# Designing a helical binder for a hydrogenase maturation protease

A tryptophan, its broad aromatic ring carried on a loop, marks this site on hydrogenase 2 maturation protease from Collinsella. The structures and binding changes described here are computed predictions, not measurements.

Target sequence: MDVSIICVGNEWQLDDGFGPAVARHLLEEWSWPESVAVLDRGVMGYNIVPDLANCDFALVVDALDGTGHAPGTVLEFAPEDMAVSEGIMSLHDVRFADVLATAQLMGTRCAGGWCFGVQVERLGRGALDRGLSAPVAAAVEPCARAVVAYTRERLGMQITPR

The starting design is an 84-residue minibinder that meets the target with two helices: SKKEKKKKLKELIKLVKKMYRSFLKHIDDLIEEKEKAEKILEEGEEDNEEIKEYIEELEKQLETEIRDFQEFVKLVKRSLEKNQ

The two are predicted to dock like this:
């Protein structure tokens, strides 16, 4: 089984940098088998159908707004739950569920996915506005551990600390 | 089943159109963001290495987005050629 962990967001836009921060933590603190790729997709958002063509299962890490939870709350969703949730908004144009459905209808190998997100506190508005808010920065390690736990426990992968 | 296959093809076309629009919008947004950052660098009183780094990242992401768009187009063409 090939797994892609796809972290999305813009490091230069405050809390939208959550995905990249999680990717960095995952790569720095954990050893991954060759069948698992940790990908920082930056500002590309969910234009990731080509990435899904190269894996059997995808985990997405994203910044969320409108969840109704306190800033820094880590949430997990099935892809279809994000697609139908009113009021929950990814910071990117296209929902992961739509990307996954597109890939599946095209007959690619990707069988499914899982979503991890954080409720943001602050979003950038300038050309350069770097740094996570305190509650979102504190959520990086817990989110990374949830990703590792899912990969290890639900997908049966051998993941070890560095 | 012809009815199920036709329904799936209609849904695929709908999603492909959405993805094409998203790719094009994101390319435009990257270009616009890069232009904003370049203007800030030109108008700055000092050389800002952080803004230069951001511009370089935007350039890398633009190249990647265009490449991924081209790959997406190939995947769509291949998928449509297989449908009956």
């Amino acid at each position: 089984m090939d797994v892609s962990i796809i972290c999305v967001g813009n490091e230069w836009q405050l809390d939208d940098g959550f995905g990249p921060a999680v990717a960095r933590h995952l790569l720095e603190e954990w050893s991954w088998p060759e069948s698992v790729a940790v990908l920082d997709r930056g500002v590309m958002g969910y234009n990731i159908v080509p990435d899904l063509a190269n894996c059997d299962f995808a985990l997405v890490v994203d910044a969320l707004d409108g969840t109704g939870h306190a800033p820094g709350t880590v949430l997990e969703f099935a892809p279809e739950d994000m697609a139908v949730s009113e009021g929950i908004m990814s910071l990117h144009d296209v929902r992961f569920a739509d990307v996954l459905a597109t890939a599946q209808l095209m007959g690619t190998r990707c069988a499914g996915g899982w979503c991890f997100g954080v409720q943001v506190e602050r979003l950038g508005r300038g050309a350069l506005d770097r740094g996570l808010s305190a509650p979102v920065a504190a959520a990086v390690e817990p989110c990374a551990r949830a990703v590792v736990a899912y990969t290890r426990e639900r997908l049966g992968m051998q993941i070890t600390p560095r | 089943s012809k009815k199920e296959k036709k329904k799936k093809l209609k849904e695929l076309i709908k999603l492909v159109k959405k993805m094409y629009r998203s790719f094009l919008k994101h390319i435009d947004d990257l270009i616009e963001e890069k232009e904003k950052a370049e203007k800030i660098l030109e108008e700055g009183e000092e050389d800002n290495e952080e803004i230069k780094e951001y511009i370089e990242e935007l350039e890398k992401q633009l190249e990647t987005e265009i490449r991924d768009f081209q790959e997406f187009v190939k995947l769509v063409k291949r998928s449509l050629e297989k449908n009956q």

Each trial makes substitutions in the parent, the best binder so far.

## Trial 1

How does E57→A/D68→G rate for predicted binding? Beneficial, most likely, and it becomes the parent. On binder helix 2, alanine still rests against the target's W12. D68 sat near the target's D51, so removing its negative charge plausibly relieves repulsion. Glycine only grazes target Y46, but binder M19 and F23 now pack against that ring. Neither substitution is tested alone.

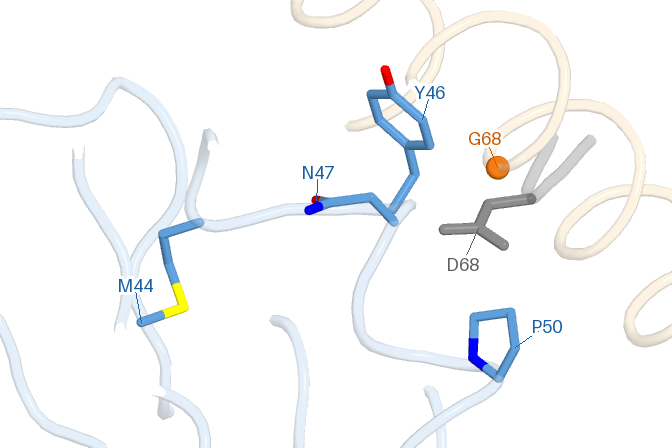
D68→G near target M44, Y46, N47 and P50, with the old side chain gray, the new residue orange and the target blue. Dashes in these pictures mark polar contacts in a single prediction; the text follows the consensus of the predictions, so the two can differ.

## Trial 2

Is F69→M/F72→Y predicted to bind more strongly or more weakly than the parent? More weakly. Both helix 2 positions keep their target partners: Y46 for 69, and Y46, V49 and T102 for 72. Those contacts leave the loss unexplained, though flexible methionine or an added hydroxyl may suit this largely nonpolar patch less well.

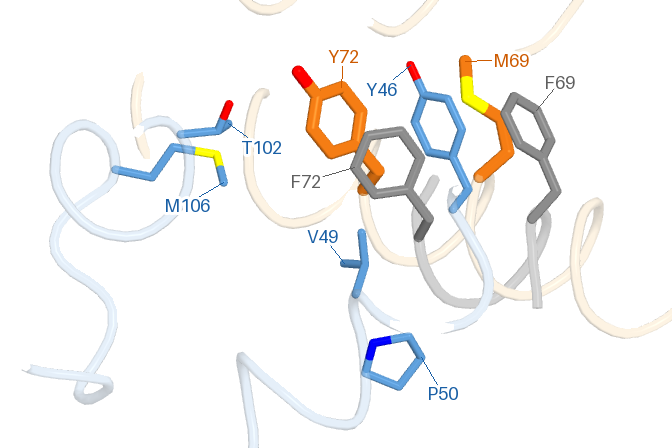
F69→M/F72→Y with target Y46, V49, P50, T102 and M106.

## Trial 3

Will A57→L/L75→F strengthen modelled binding? No, it weakens it greatly. On helix 2, leucine loses alanine's contact with target W12. Phenylalanine leaves target V49 and P50 for L105, keeping M106, while binder K8, E11 and L12 lose L105. The larger side chains may not fit the available space.

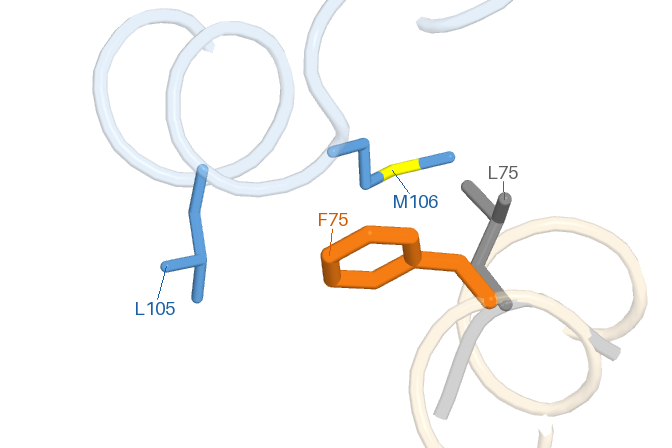
L75→F with target L105 and M106, the old binder overlaid on the new pose.

## Trial 4

If the parent acquires K18→L/E33→N, which way does predicted binding move? Probably nowhere, so the parent stays. On helix 1, position 18 trades a salt bridge with target D98 for simple packing, and position 33 lets go of target G126. Neither original interaction appears essential.

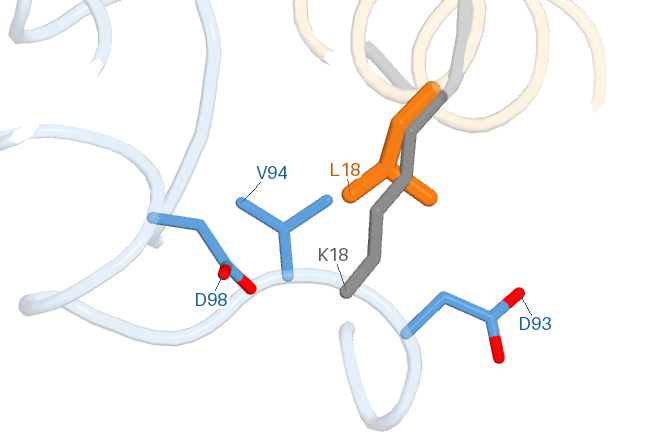
K18→L beside target D93, V94 and D98.

## Trial 5

How does L12→H/V76→A rate in the model? Harmful, most likely. L12 on helix 1 packed against target L105 and M106, and V76 on helix 2 against M106. Polar histidine and small alanine only brush these partners, probably leaving a greasy patch poorly covered.

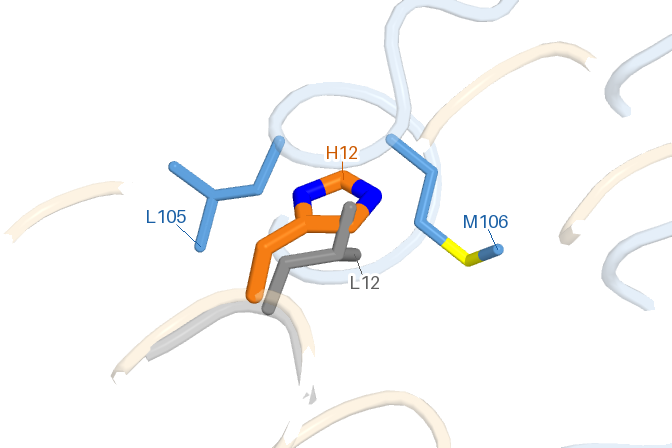
L12→H with target L105 and M106, the old binder overlaid on the new pose.

## Trial 6

Is F23→V/E65→Y a stronger or weaker predicted binder? Much weaker. Valine on helix 1 still touches target Y46, but offers less surface than phenylalanine. On helix 2, tyrosine gives up glutamate's hydrogen bonds to Y46, instead bonding to the target's V43 backbone and packing against N47. Either change could undermine the hold on Y46.

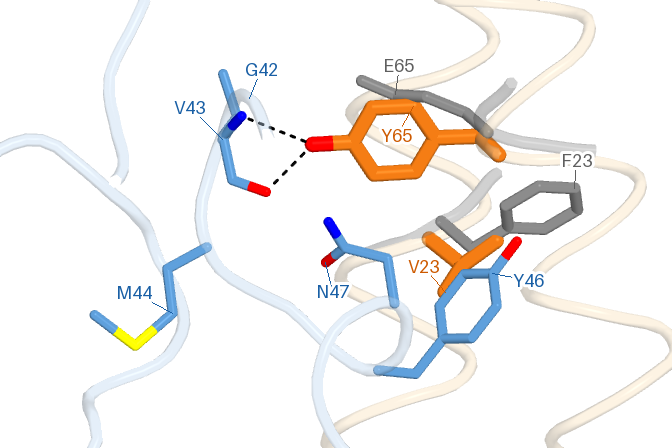
F23→V/E65→Y with target G42, V43, M44, Y46 and N47.

## Trial 7

Will F23→M/E71→K improve computed binding? No, it falls sharply. Methionine keeps target Y46 and adds N47, while lysine on helix 2 leans more firmly on target P50. However, helix 1 loses contacts with target L105 and M106. Both F23 replacements accompany large losses, suggesting that its ring matters, although neither is isolated.

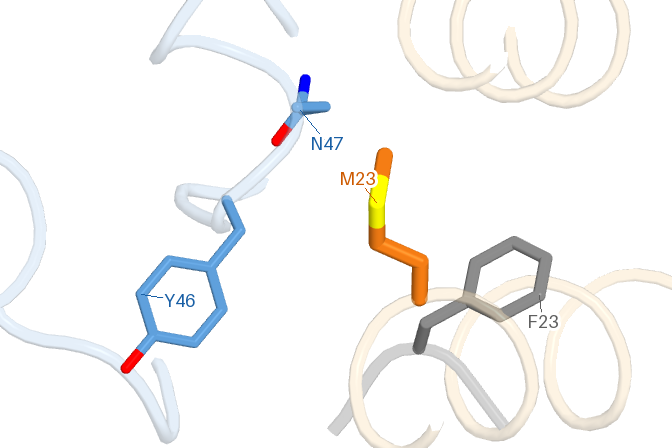
F23→M beside target Y46 and N47.

## Trial 8

Where would H26→L/G68→D take predicted binding? Downward, most likely. On helix 1, leucine loses histidine's packing on target V43 and merely skims M44. Restored aspartate forms a salt bridge with target R41 but again lies near D51, and binder E65 loses its hydrogen bonds to target Y46. This fits the repulsion proposed earlier, though H26→L may contribute.

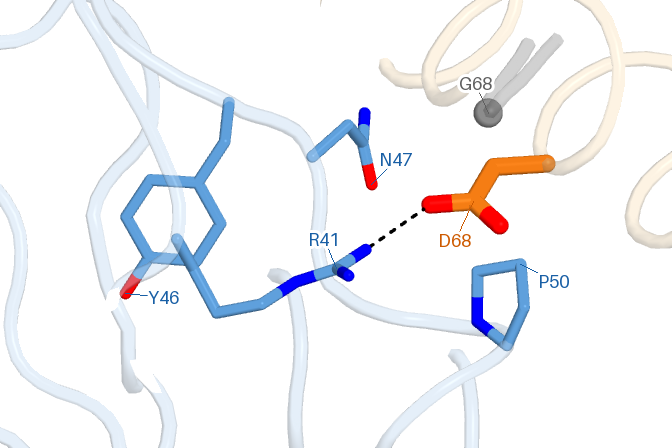
G68→D with target R41, Y46, N47 and P50.

## Trial 9

How does S22→R/E53→I rate for modelled binding? Very harmful, most likely. Serine on helix 1 hardly reached target D93 and V94. Arginine forms a salt bridge with target D98 but also approaches the positively charged R95. Isoleucine on helix 2 keeps target W12 and forfeits the salt bridge with R130. Crowding or repulsion may outweigh the new ion pair.

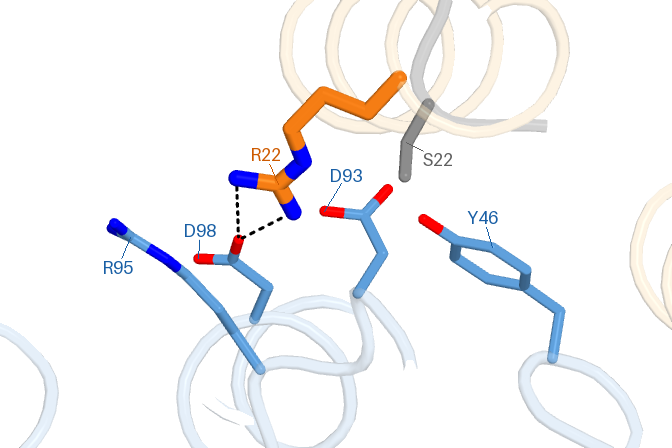
S22→R with target Y46, D93, R95 and D98, the old binder overlaid on the new pose.

## Trial 10

Is E11→Q/I51→T predicted to be stronger or weaker? Neither, about on par, and it is not kept. Glutamine on helix 1 packs against target L105 as glutamate did, so charge seems unimportant there. Position 51 on helix 2 only grazes target L128 with either side chain.

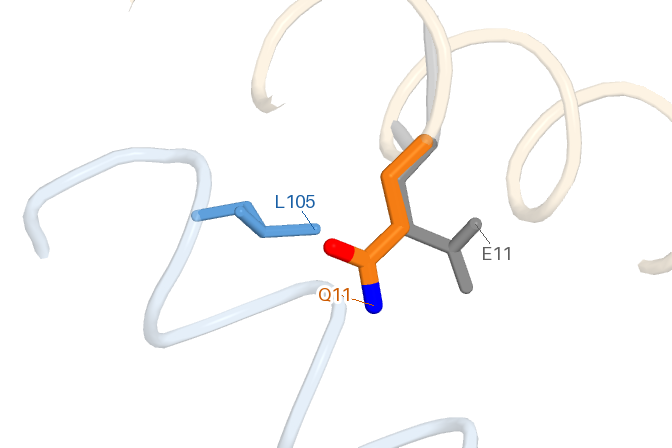
E11→Q beside target L105.

## Trial 11

Will K8→T/H26→N let the binder engage more strongly in the model? No, less strongly. These shorter helix 1 residues lose target L105 and V43, respectively, and the pose shifts. Lysine's long hydrocarbon stem and histidine's ring may help hold the helix in place.

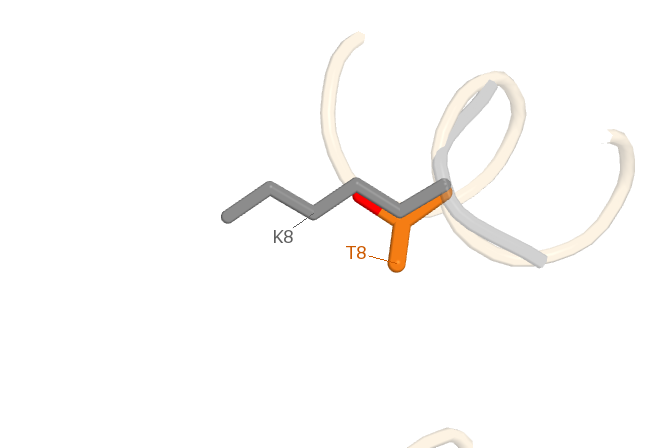
K8→T, the old binder overlaid on the new pose, with no target residue close enough to draw.

## Trial 12

With Y54→M/Q61→N, which way does expected binding move? It probably stays flat, and the parent remains. On helix 2, methionine keeps target W12 and exchanges A127 for L128, so position 54 apparently needs no ring. Asparagine loses only glutamine's faint contact with target N10.

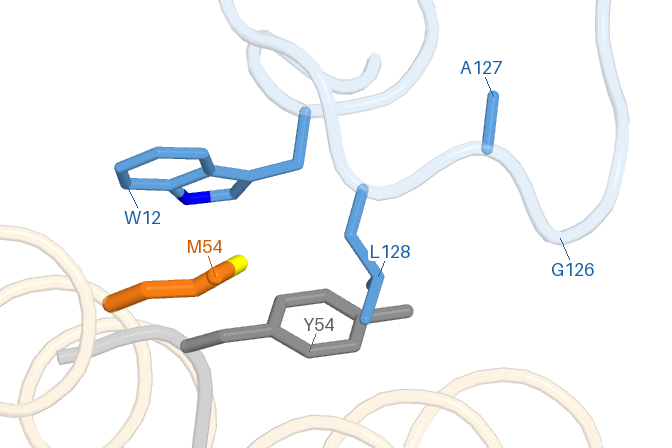
Y54→M with target W12, G126, A127 and L128.

## Trial 13

How does E65→R/S79→T rate as a prediction of binding? Harmful, most likely. Arginine bonds to the target's V43 and M44 backbone instead of Y46, and binder F72 also loses Y46. Threonine, further along helix 2, keeps target M106. As with tyrosine at 65, the new bonds may not compensate for leaving Y46.

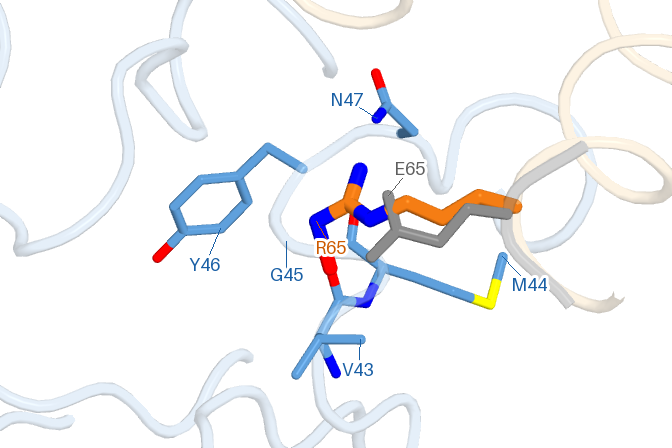
E65→R with target V43, M44, G45, Y46 and N47.

## Trial 14

Is Q61→M/L75→M a stronger or weaker predicted binder? Stronger, and it becomes the parent. Where glutamine hardly reached target N10, M61 packs against both N10 and W12. M75 preserves leucine's contacts with target V49, P50 and M106. Flexible, nonpolar methionine plausibly molds to both surfaces, though the contribution of each is unknown.

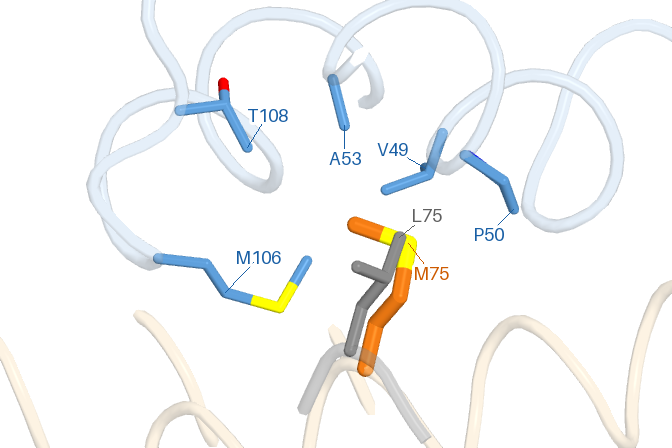
L75→M with target V49, P50, A53, M106 and T108.

## Trial 15

Will M61→F/S79→A strengthen predicted binding? No, it weakens it. Phenylalanine abandons target N10 and W12 for G42 and V43, perhaps because its rigid ring cannot follow methionine's path. Alanine retains target M106, so contacts reveal little about its role.

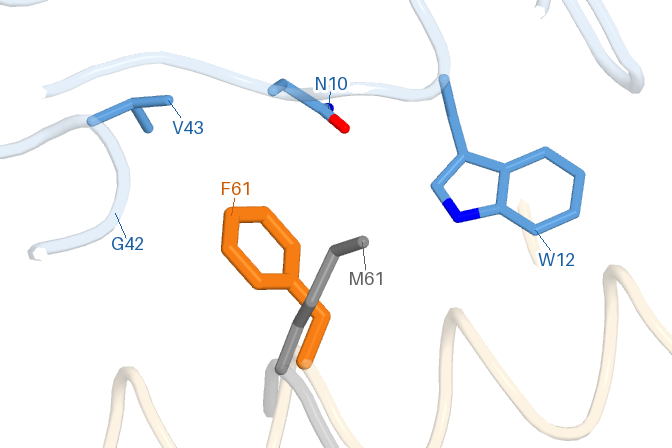
M61→F with target N10, W12, G42 and V43.

## Trial 16

If the parent acquires K25→R/E53→D, where does modelled binding go? Probably nowhere, so the parent stands. Arginine on helix 1 turns a faint contact with target D93 into a salt bridge. The shorter aspartate loses target R130 and barely reaches W12. The effects may cancel, or both may be small.

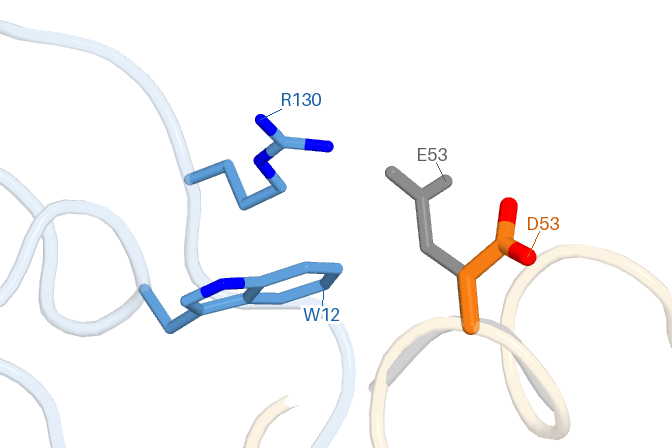
E53→D beside target W12 and R130.

## The final design

The best design carries E57→A/Q61→M/D68→G/L75→M. It is predicted to bind far better than the start, with a confidently modelled interface.

Final sequence: SKKEKKKKLKELIKLVKKMYRSFLKHIDDLIEEKEKAEKILEEGEEDNEEIKEYIEALEKMLETEIRGFQEFVKMVKRSLEKNQ

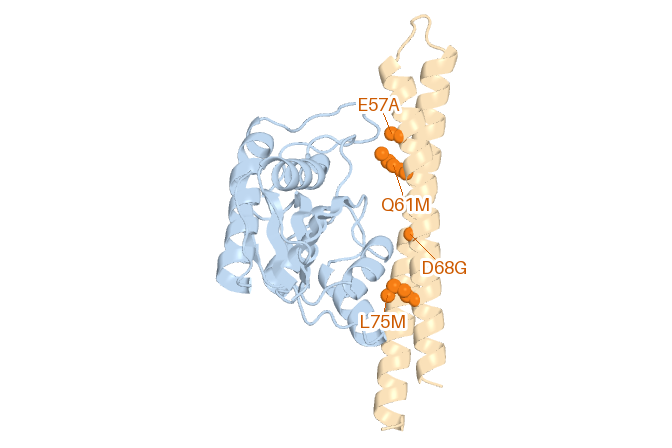
The final complex, with the target pale blue, the binder pale orange and the changed side chains as orange spheres.

## What this target wants

Because substitutions come in pairs, single-position preferences are inferences. Around target Y46, the predictions favor binder M19, phenylalanines at 23, 69 and 72, and a hydrogen-bonding glutamate at 65. On target L105 and M106, they favor nonpolar cover from binder L12 and V76, with flexible M75 spanning V49, P50 and M106. Beside target W12, they favor small A57 and pliable M61. Binder K8, H26 and S79 also appear worth keeping, while 11, 18, 51 and 54 tolerate the replacements tried.

The predictions disfavor aspartate at binder 68 near target D51, arginine at 22 near target R95, leucine at 57, and phenylalanine at 61 or 75. An added salt bridge does not by itself ensure stronger predicted binding.